# Substitutions in an antibody Fv against ribosomal protein bL21

The target is bacterial large ribosomal subunit protein bL21: MYAIIKTGGKQYRVEENAIIEIEQLSAGKGDEVRLDVMLLGTDEGVKIGTPLVQGAQVIGKVLDHFRGEKINGFTYKSKKNIQRHFGHRQSLSRVKIEKIEVGK

Starting Fv, with heavy (H:) and light (L:) chains each numbered sequentially: VH: EVQLVESGAEVKKPGSSVKVSCKASGGSFRDPAISWVRQAPGQGLEWMGRIGVNSGWHRYAQKFQGRVTITADESTSTAYMELSSLRSEDTAVYYCARKMKSDDGKHEIYWGQGTTVTVSS VL: QSALTQPASVSGSLGQSVTISCTGTSSDVENLDNVSWYQQHPGKAPNLMIYDDDRASGVSNRFSGSKSGNTASLTISGLQAEDEADYYCSSETKSGNDVFGGGTKLTVL

Folding the sequences together gives this model.
């Protein structure tokens, strides 16, 4: 059984126990969160959301928050110690998919 | 425009309970967590707990375990904090706060106006 | 006895720089995760200044945050009279709770 979830403007295909790295959530480390379900794939068939699948839940646990790689391209031209206050690093959450619940 | 509006000031007797509400409005929220923070007169900020409004998952600071109950109603975008067995030391301003991200990915925190709770005989 | 230790007060003259420290005092905050800095004027709710290493929306570049080991620092350059306020650090603990430092009163001379 799998789900397609949407968070932070992106979609992820997940199964139970998957660990995903998504746009940072407002929830804190160790919190349980409910993630939006766009599609649910089961042995009985596929349920497609409009936009969300009614009665379905994906429960995740926030493992930690971290920063992604710096993506300021022009900083690659210098090895000097230059202020990087304009540099952008993605704020991310690492989330373990604890449960995919199917509504009836 | 994002706003957090708390319920009005309360005067309580020792041993009673207080329930403060925090209604969120405005903005698009995709994982709203509400924190409760209090500040006694002349004292610093003290974190009490947090709830995920859409999941109902919550946690409490150890100091308040057993006396605080934090709940939420997703349909009204309202969080609640109830503190029981009140003592004079619980006299404080109680804030709710919500973390958000702006459209350009910057972090923002919105605070309620604060609810003054006075515990006196 | 907060798990985060701040000096009770700091002072600086107009136009100077000051640094406020925030040190984790227990294993629960040893690595200081998601450190935030808040400014609070009397009678007002706190206002987010720094989240991790980013300035919050609308915050002057006179404010900057850094971290080394178990100590985070807020630096305010070009001090102005309106910077006189209380400043709090906050961190996420290993268990996932949040904790505030005891606060620092900044006096601008």
């Amino acid at each position: 059984m799998y789900a397609i979830i949407k968070t932070g403007g992106k979609q992820y295909r997940v199964e139970e126990n998957a660990i995903i790295e998504i746009e940072q959530l407002s929830a804190g480390k160790g919190d349980e969160v409910r993630l939006d379900v766009m599609l649910l794939g089961t042995d009985e068939g596929v349920k497609i959301g409009t936009p969300l699948v009614q009665g379905a839940q994906v429960i995740g646990k926030v493992l930690d928050h971290f920063r992604g790689e710096k993506i300021n391209g022009f900083t690659y031209k210098s090895k000097k110690n230059i202020q990087r206050h304009f540099g952008h690093r993605q704020s991310l959450s690492r989330v373990k998919i604890e449960k995919i619940e199917v509504g009836k | 425009e994002v706003q957090l509006v708390e319920s009005g000031a309360e005067v309580k007797k020792p041993g009673s309970s207080v329930k403060v509400s925090c209604k969120a409005s405005g903005g698009s929220f995709r994982d709203p967590a509400i924190s409760w923070v209090r500040q006694a007169p002349g004292q610093g900020l003290e974190w009490m707990g947090r709830i995920g409004v859409n999941s109902g998952w919550h946690r409490y600071a150890q100091k308040f375990q057993g006396r605080v109950t934090i709940t939420a109603d997703e349909s009204t975008s309202t969080a609640y904090m109830e503190l029981s067995s009140l003592r004079s030391e619980d006299t404080a301003v109680y804030y709710c706060a919500r973390k958000m991200k702006s459209d350009d990915g910057k972090h923002e925190i919105y605070w309620g106006q604060g609810t003054t709770v006075t515990v006196s005989s | 006895q907060s798990a985060l230790t701040q000096p009770a007060s700091v002072s600086g003259s107009l136009g100077q720089s000051v640094t406020i420290s925030c040190t984790g005092t227990s294993s629960d905050v040893e690595n200081l995760d998601n450190v935030s800095w808040y400014q609070q004027h009397p009678g007002k709710a706190p206002n987010l200044m720094i989240y991790d290493d980013d300035r919050a929306s609308g915050v002057s570049n006179r404010f900057s945050g850094s971290k080394s080991g178990n100590t985070a620092s807020l630096t305010i350059s070009g001090l102005q009279a309106e910077d006189e306020a209380d400043y709090y650090c906050s961190s996420e603990t290993k268990s996932g709770n949040d904790v505030f430092g005891g606060g620092t009163k900044l006096t601008v001379l």

All structures and binding outcomes here are computed predictions, not experimental measurements.

## Trial 1: H:R59H and L:D53W

Problem: Do H:R59H and L:D53W damage the interface?

Solution: Yes, predicted binding suffers greatly, and the starting design remains the incumbent. H:Arg59 forms a salt bridge with target Asp31 and hydrogen-bonds to the backbone of target Lys29 and Gly30, while L:Asp53 pairs with target Arg67. The variant cannot be placed reliably on the target, plausibly because these complementary charges are gone.

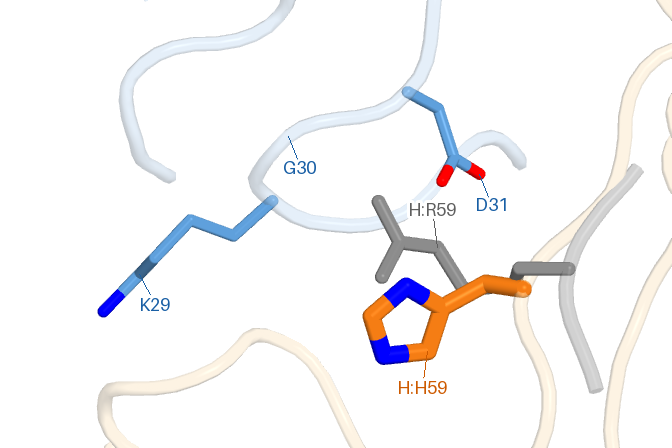
H:R59H is shown with the old side chain gray, the new one orange, and target Lys29, Gly30 and Asp31 blue. Each close-up shows one of several predicted models, with close polar atoms joined by dashes; the text goes by what most predictions agree on, which may be fewer bonds.

## Trial 2: H:N54Q and L:D52Y

Problem: How does the variant with H:N54Q and L:D52Y compare with the incumbent in affinity?

Solution: Its predicted affinity falls short, so it is set aside. H:Gln54 keeps asparagine's backbone hydrogen bond and packing with target Arg34. L:Tyr52, however, only rests against target Arg67, where aspartate makes a salt bridge. That lost pairing seems the likelier cause.

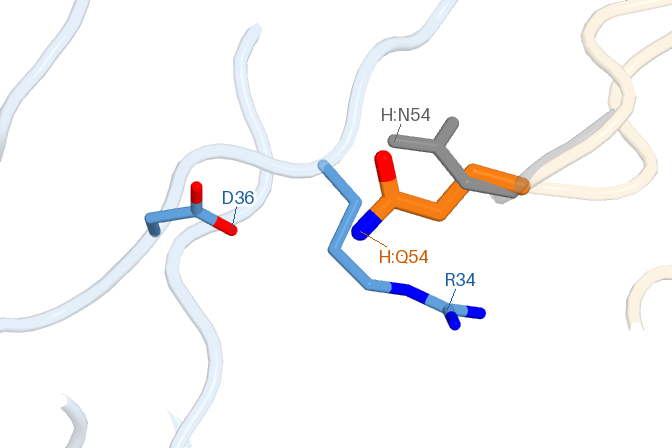
H:N54Q is shown with target Arg34 and Asp36.

## Trial 3: H:P32S

Problem: Does the antibody bind better with H:P32S?

Solution: Yes, it is predicted to bind better and becomes the incumbent. Proline and serine alike only graze target Ser26, but other contacts shift. H:Lys99 gains packing and a backbone hydrogen bond with target Ser26, while H:Asp31 loses contacts along target Leu25 to Ala27. Removing proline's rigid ring may let CDR-H1 settle differently.

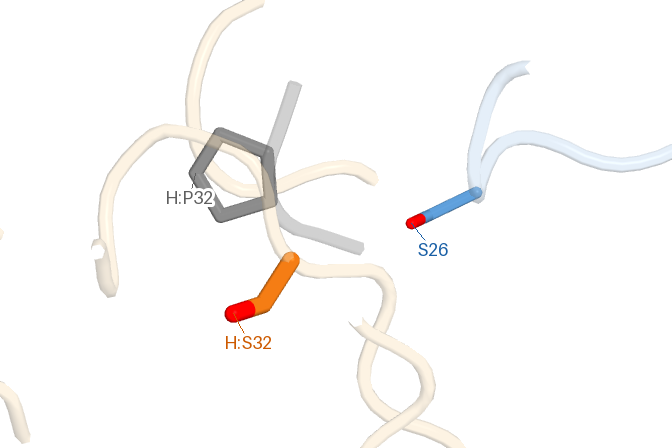
H:P32S is shown with target Ser26.

## Trial 4: H:M100G and L:N34D

Problem: If we introduce H:M100G and L:N34D, does binding go down?

Solution: Yes, computed binding drops, and neither is kept. Glycine gives up H:Met100's faint contact with target Ser26, and aspartate loosens L:Asn34's packing against target His65. H:Lys99 also loses its hydrogen bond to target Ser26, and H:His107 its hold on target Gln24. Glycine may make CDR-H3 too flexible, though either substitution could be responsible.

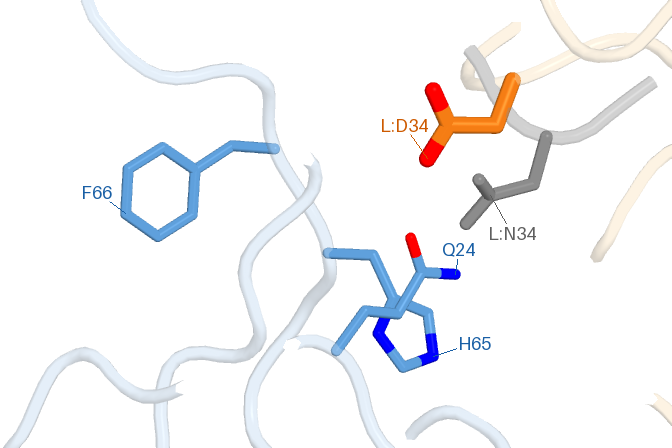
L:N34D is shown with target Gln24, His65 and Phe66.

## Trial 5: H:W57H and H:R59Y

Problem: With H:W57H and H:R59Y, does the antibody become less sticky toward the target?

Solution: Yes, it is predicted to be far less sticky, and the incumbent stays. H:Trp57 lies against target Asp31 and Glu32, with H:Arg59 pairing with that same aspartate. No dependable bound arrangement emerges for the variant. A smaller, more polar ring and a lost positive charge probably suit this acidic strand poorly.

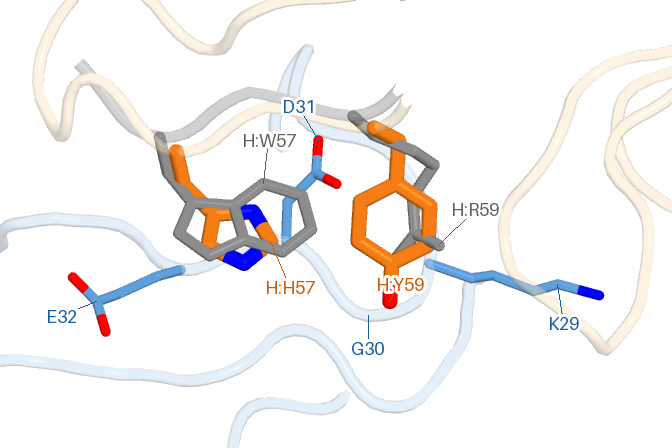
H:W57H and H:R59Y are shown with target Lys29 through Glu32.

## Trial 6: H:R50N and H:S55W

Problem: Suppose someone swaps in H:R50N and H:S55W. Is that an upgrade?

Solution: No, it is a large predicted downgrade, and both are dropped. H:Arg50 touches target Gly28 and forms a salt bridge with target Asp31. H:Ser55 hydrogen-bonds to the backbone of target Glu32 and nestles against target Val33. The variant's placement is uncertain, but asparagine lacks the charge, and tryptophan may crowd a site that fits serine.

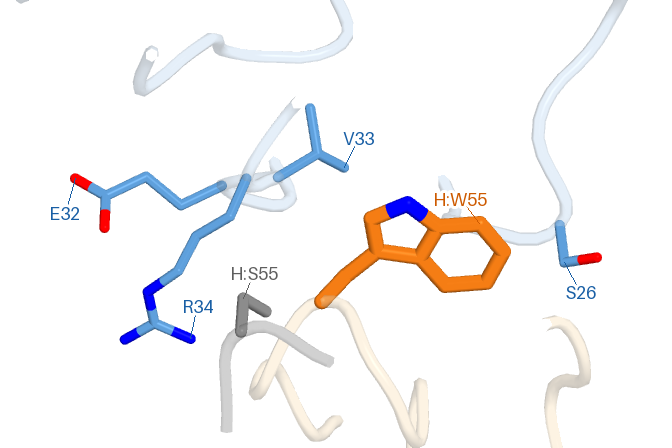
H:S55W is shown with target Ser26, Glu32, Val33 and Arg34.

## Trial 7: H:W57V and H:K99N

Problem: Do H:W57V and H:K99N harm the interface?

Solution: Yes, binding is expected to suffer badly, so the incumbent stands. H:Trp57 covers target Asp31 and Glu32, and H:Lys99 meets target Ser26 through packing and a backbone hydrogen bond. Shorter side chains may leave these surfaces uncovered, although the variant yields no trustworthy complex to inspect.

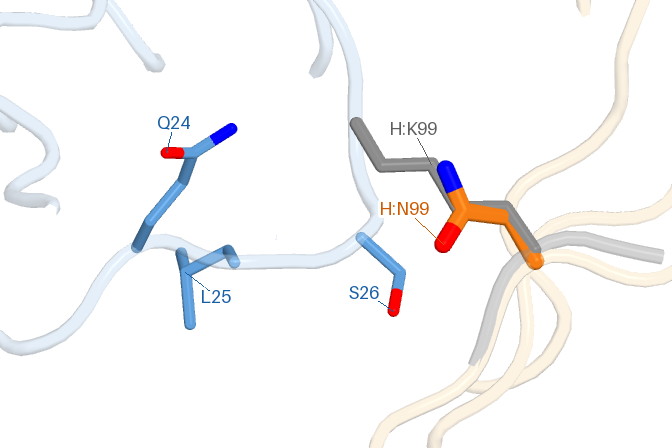
H:K99N is shown with target Gln24, Leu25 and Ser26.

## Trial 8: H:W57F and H:H107F

Problem: How does affinity with H:W57F and H:H107F compare with the incumbent's?

Solution: The variant is predicted to outperform the incumbent and replaces it. H:Phe57 preserves the packing against target Asp31 and Glu32, suggesting that a phenyl ring suffices there. H:Phe107 still lies along target Gln24, Leu25 and Ser26. It loses histidine's hydrogen bond to the target Gln24 backbone, but H:Lys101 now bonds there, and H:Arg59 reaches the backbone of target Gly30. Neither substitution can be credited alone.

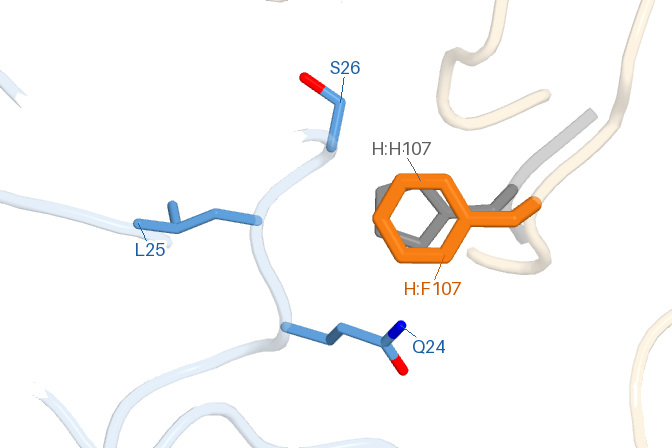
H:H107F is shown with target Gln24, Leu25 and Ser26.

## Trial 9: H:G52V and H:F107M

Problem: Is binding better with H:G52V and H:F107M?

Solution: Yes, modelled binding is better, making this the new incumbent. H:Gly52 has no lasting contact, whereas valine sits against target Ala27 and Asp31. H:Met107 keeps target Gln24 and Ser26 but releases Leu25. Packing also appears between H:Asn54 and target Arg34, and between H:Lys101 and target Gln24. Valine may fill a gap, though its effect cannot be separated from methionine's.

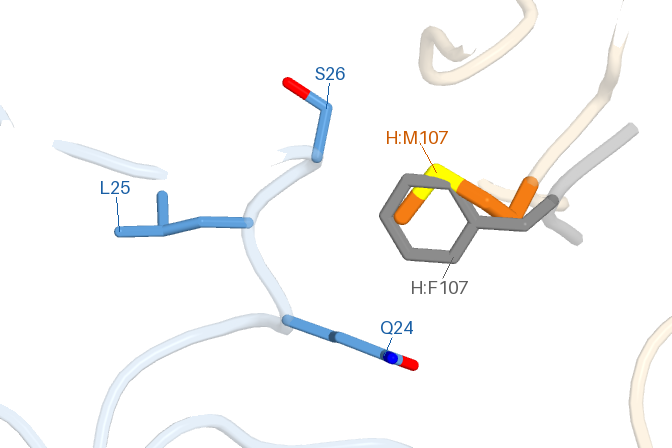
H:F107M is shown with target Gln24, Leu25 and Ser26.

## Trial 10: H:K106E and L:D54S

Problem: If we introduce H:K106E and L:D54S, does binding fall?

Solution: No, predicted binding holds about steady, and the incumbent is retained. H:Lys106 makes no stable contact, and glutamate merely brushes target Arg67 and His88. L:Ser54 hydrogen-bonds to target Arg67, which the aspartate only skims. The contacts do not explain why this bond brings no clear benefit.

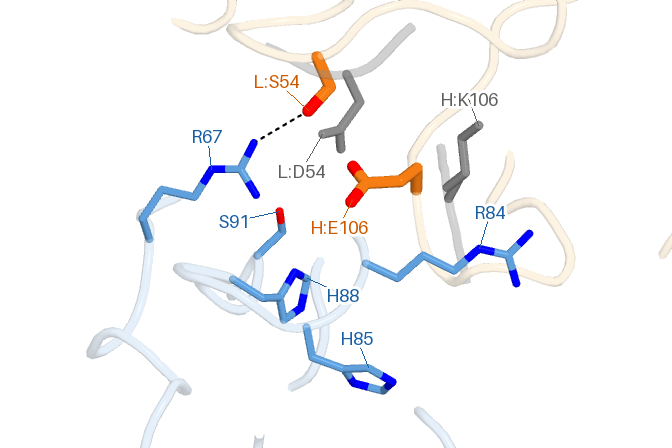
L:D54S and H:K106E are shown with target Arg67, Arg84, His85, His88 and Ser91.

## Trial 11: H:R50V and L:D54N

Problem: Do H:R50V and L:D54N make the antibody less sticky toward the target?

Solution: Yes, much less sticky by prediction, so neither is carried forward. Valine replaces H:Arg50's salt bridge to target Asp31 with a glancing contact, while L:Asn54, like the aspartate, hardly meets target Arg67. The missing salt bridge is the likeliest cause, and new packing between H:Val52 and target Val33 does not compensate.

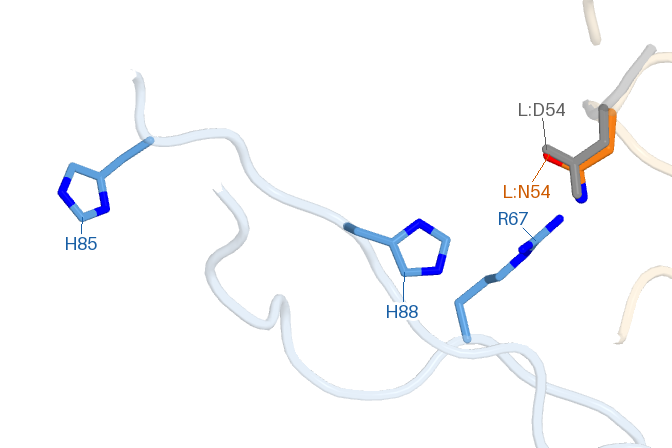
L:D54N is shown with target Arg67, His85 and His88.

## Trial 12: H:K99F

Problem: Suppose H:K99F is swapped in. Is that an upgrade?

Solution: No, it is a predicted downgrade, and lysine stays. H:Lys99 rests against target Ser26, which phenylalanine scarcely contacts. H:Lys101 also loses its salt bridge to target Glu23, and H:Met107 and L:Tyr51 lose their contacts with target Gln24. The stiff, bulky ring may displace its neighbours.

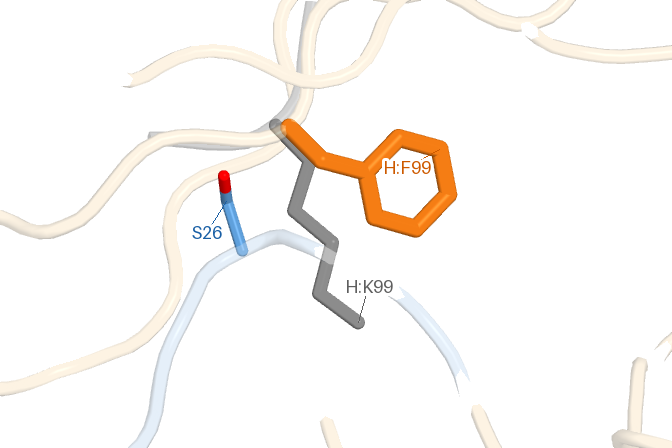
H:K99F is shown with target Ser26.

## Trial 13: H:R50G and L:D52I

Problem: Is the interface damaged by H:R50G and L:D52I?

Solution: Yes, computed binding suffers, leaving the incumbent in place. The salt bridges from H:Arg50 to target Asp31 and from L:Asp52 to target Arg67 disappear, and neither replacement keeps a consistent contact. Lost charge pairing probably accounts for the decline, but the contacts do not settle why it is milder than in trial 11.

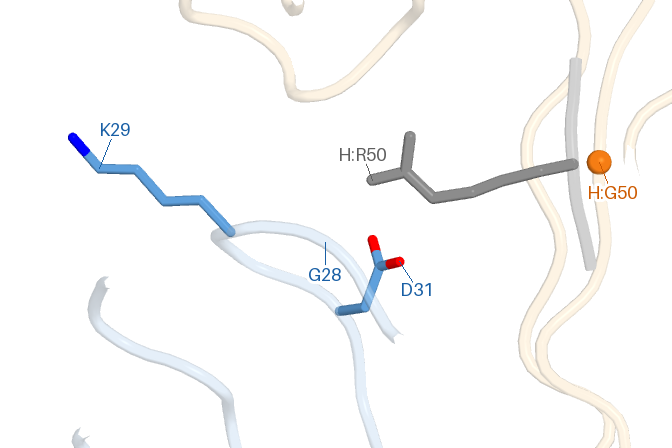
H:R50G is shown with target Gly28, Lys29 and Asp31.

## Trial 14: H:R30N and L:Y51H

Problem: How does the variant with H:R30N and L:Y51H compare in affinity?

Solution: Its predicted affinity closely matches that of the incumbent, which stays. H:Arg30's salt bridge with target Asp36 and the hydrogen bond from framework residue L:Tyr51 to target Gln24 vanish without replacement. They appear to contribute little, perhaps because water satisfies these groups equally well.

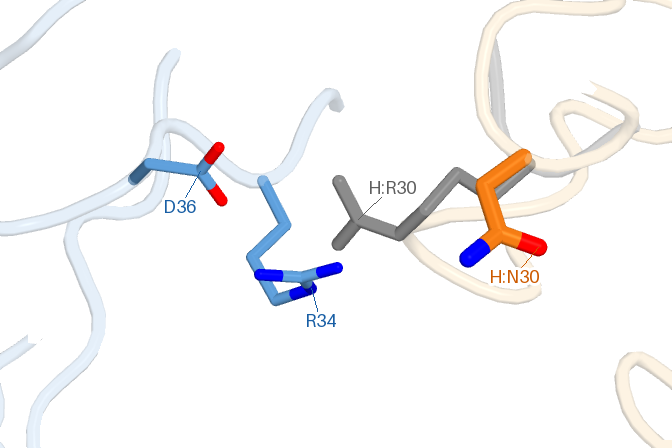
H:R30N is shown with target Arg34 and Asp36.

## Trial 15: L:N34T and L:Y51R

Problem: If we introduce L:N34T and L:Y51R, does binding go down?

Solution: No, it is expected to hold roughly steady, and the incumbent is unchanged. Threonine loses L:Asn34's slight contact with target Gln24 and His65. Arginine trades L:Tyr51's hydrogen bond to target Gln24 for a light touch, while H:Met107 gains packing against target Leu25. The tyrosine's bond again looks dispensable.

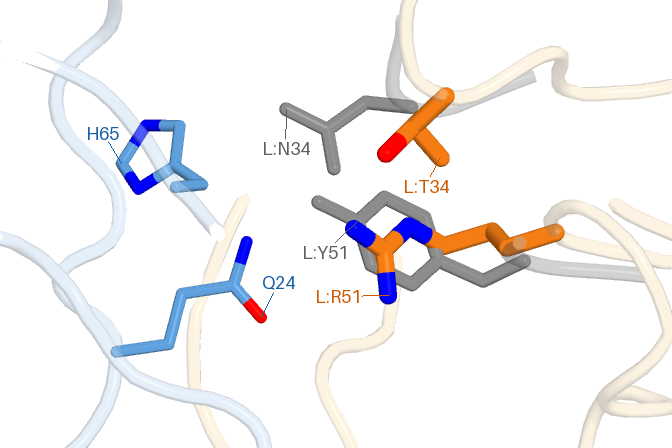
L:Y51R and L:N34T are shown with target Gln24 and His65.

## The resulting design and what bL21 wants

The best design overall comes from trial 9 and carries H:P32S, H:G52V, H:W57F and H:H107M: VH: EVQLVESGAEVKKPGSSVKVSCKASGGSFRDSAISWVRQAPGQGLEWMGRIVVNSGFHRYAQKFQGRVTITADESTSTAYMELSSLRSEDTAVYYCARKMKSDDGKMEIYWGQGTTVTVSS VL: QSALTQPASVSGSLGQSVTISCTGTSSDVENLDNVSWYQQHPGKAPNLMIYDDDRASGVSNRFSGSKSGNTASLTISGLQAEDEADYYCSSETKSGNDVFGGGTKLTVL

It is predicted to bind far better than the start, with a confidently modelled interface.

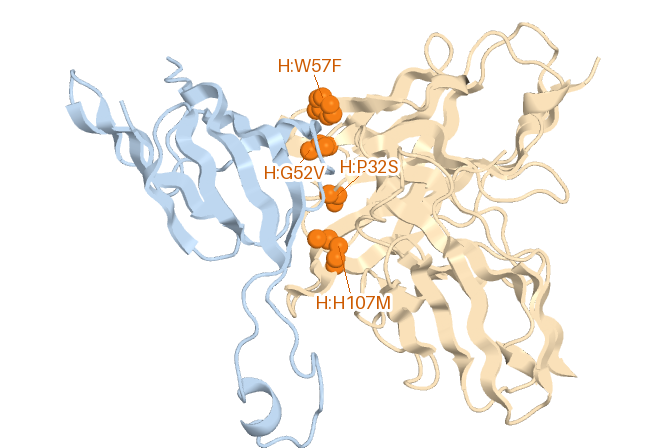
The final complex shows the target in pale blue, the binder in pale orange, and side chains that differ from the start as orange spheres.

The predictions favor positive charge and close packing around target Asp31 and Glu32. That means arginines at H:50 and H:59, phenylalanine or tryptophan at H:57, a compact hydrophobic residue such as valine at H:52, and a small hydrogen-bonding serine at H:55.

Along target Glu23 to Ser26, they favor serine over proline at H:32, flexible lysines at H:99 and H:101, and a nonpolar side chain such as methionine at H:107. Opposite target Arg67, they favor aspartates at L:52 and L:53. Positions H:30, H:106, L:51 and L:54 appear more tolerant.

The predictions argue against removing the charges that pair with target Asp31 and Arg67, shrinking H:57 to histidine or valine, and putting bulky rings at H:55 or H:99. Only H:P32S and H:K99F are tested alone, so the other preferences are inferred from paired substitutions and modelled contacts.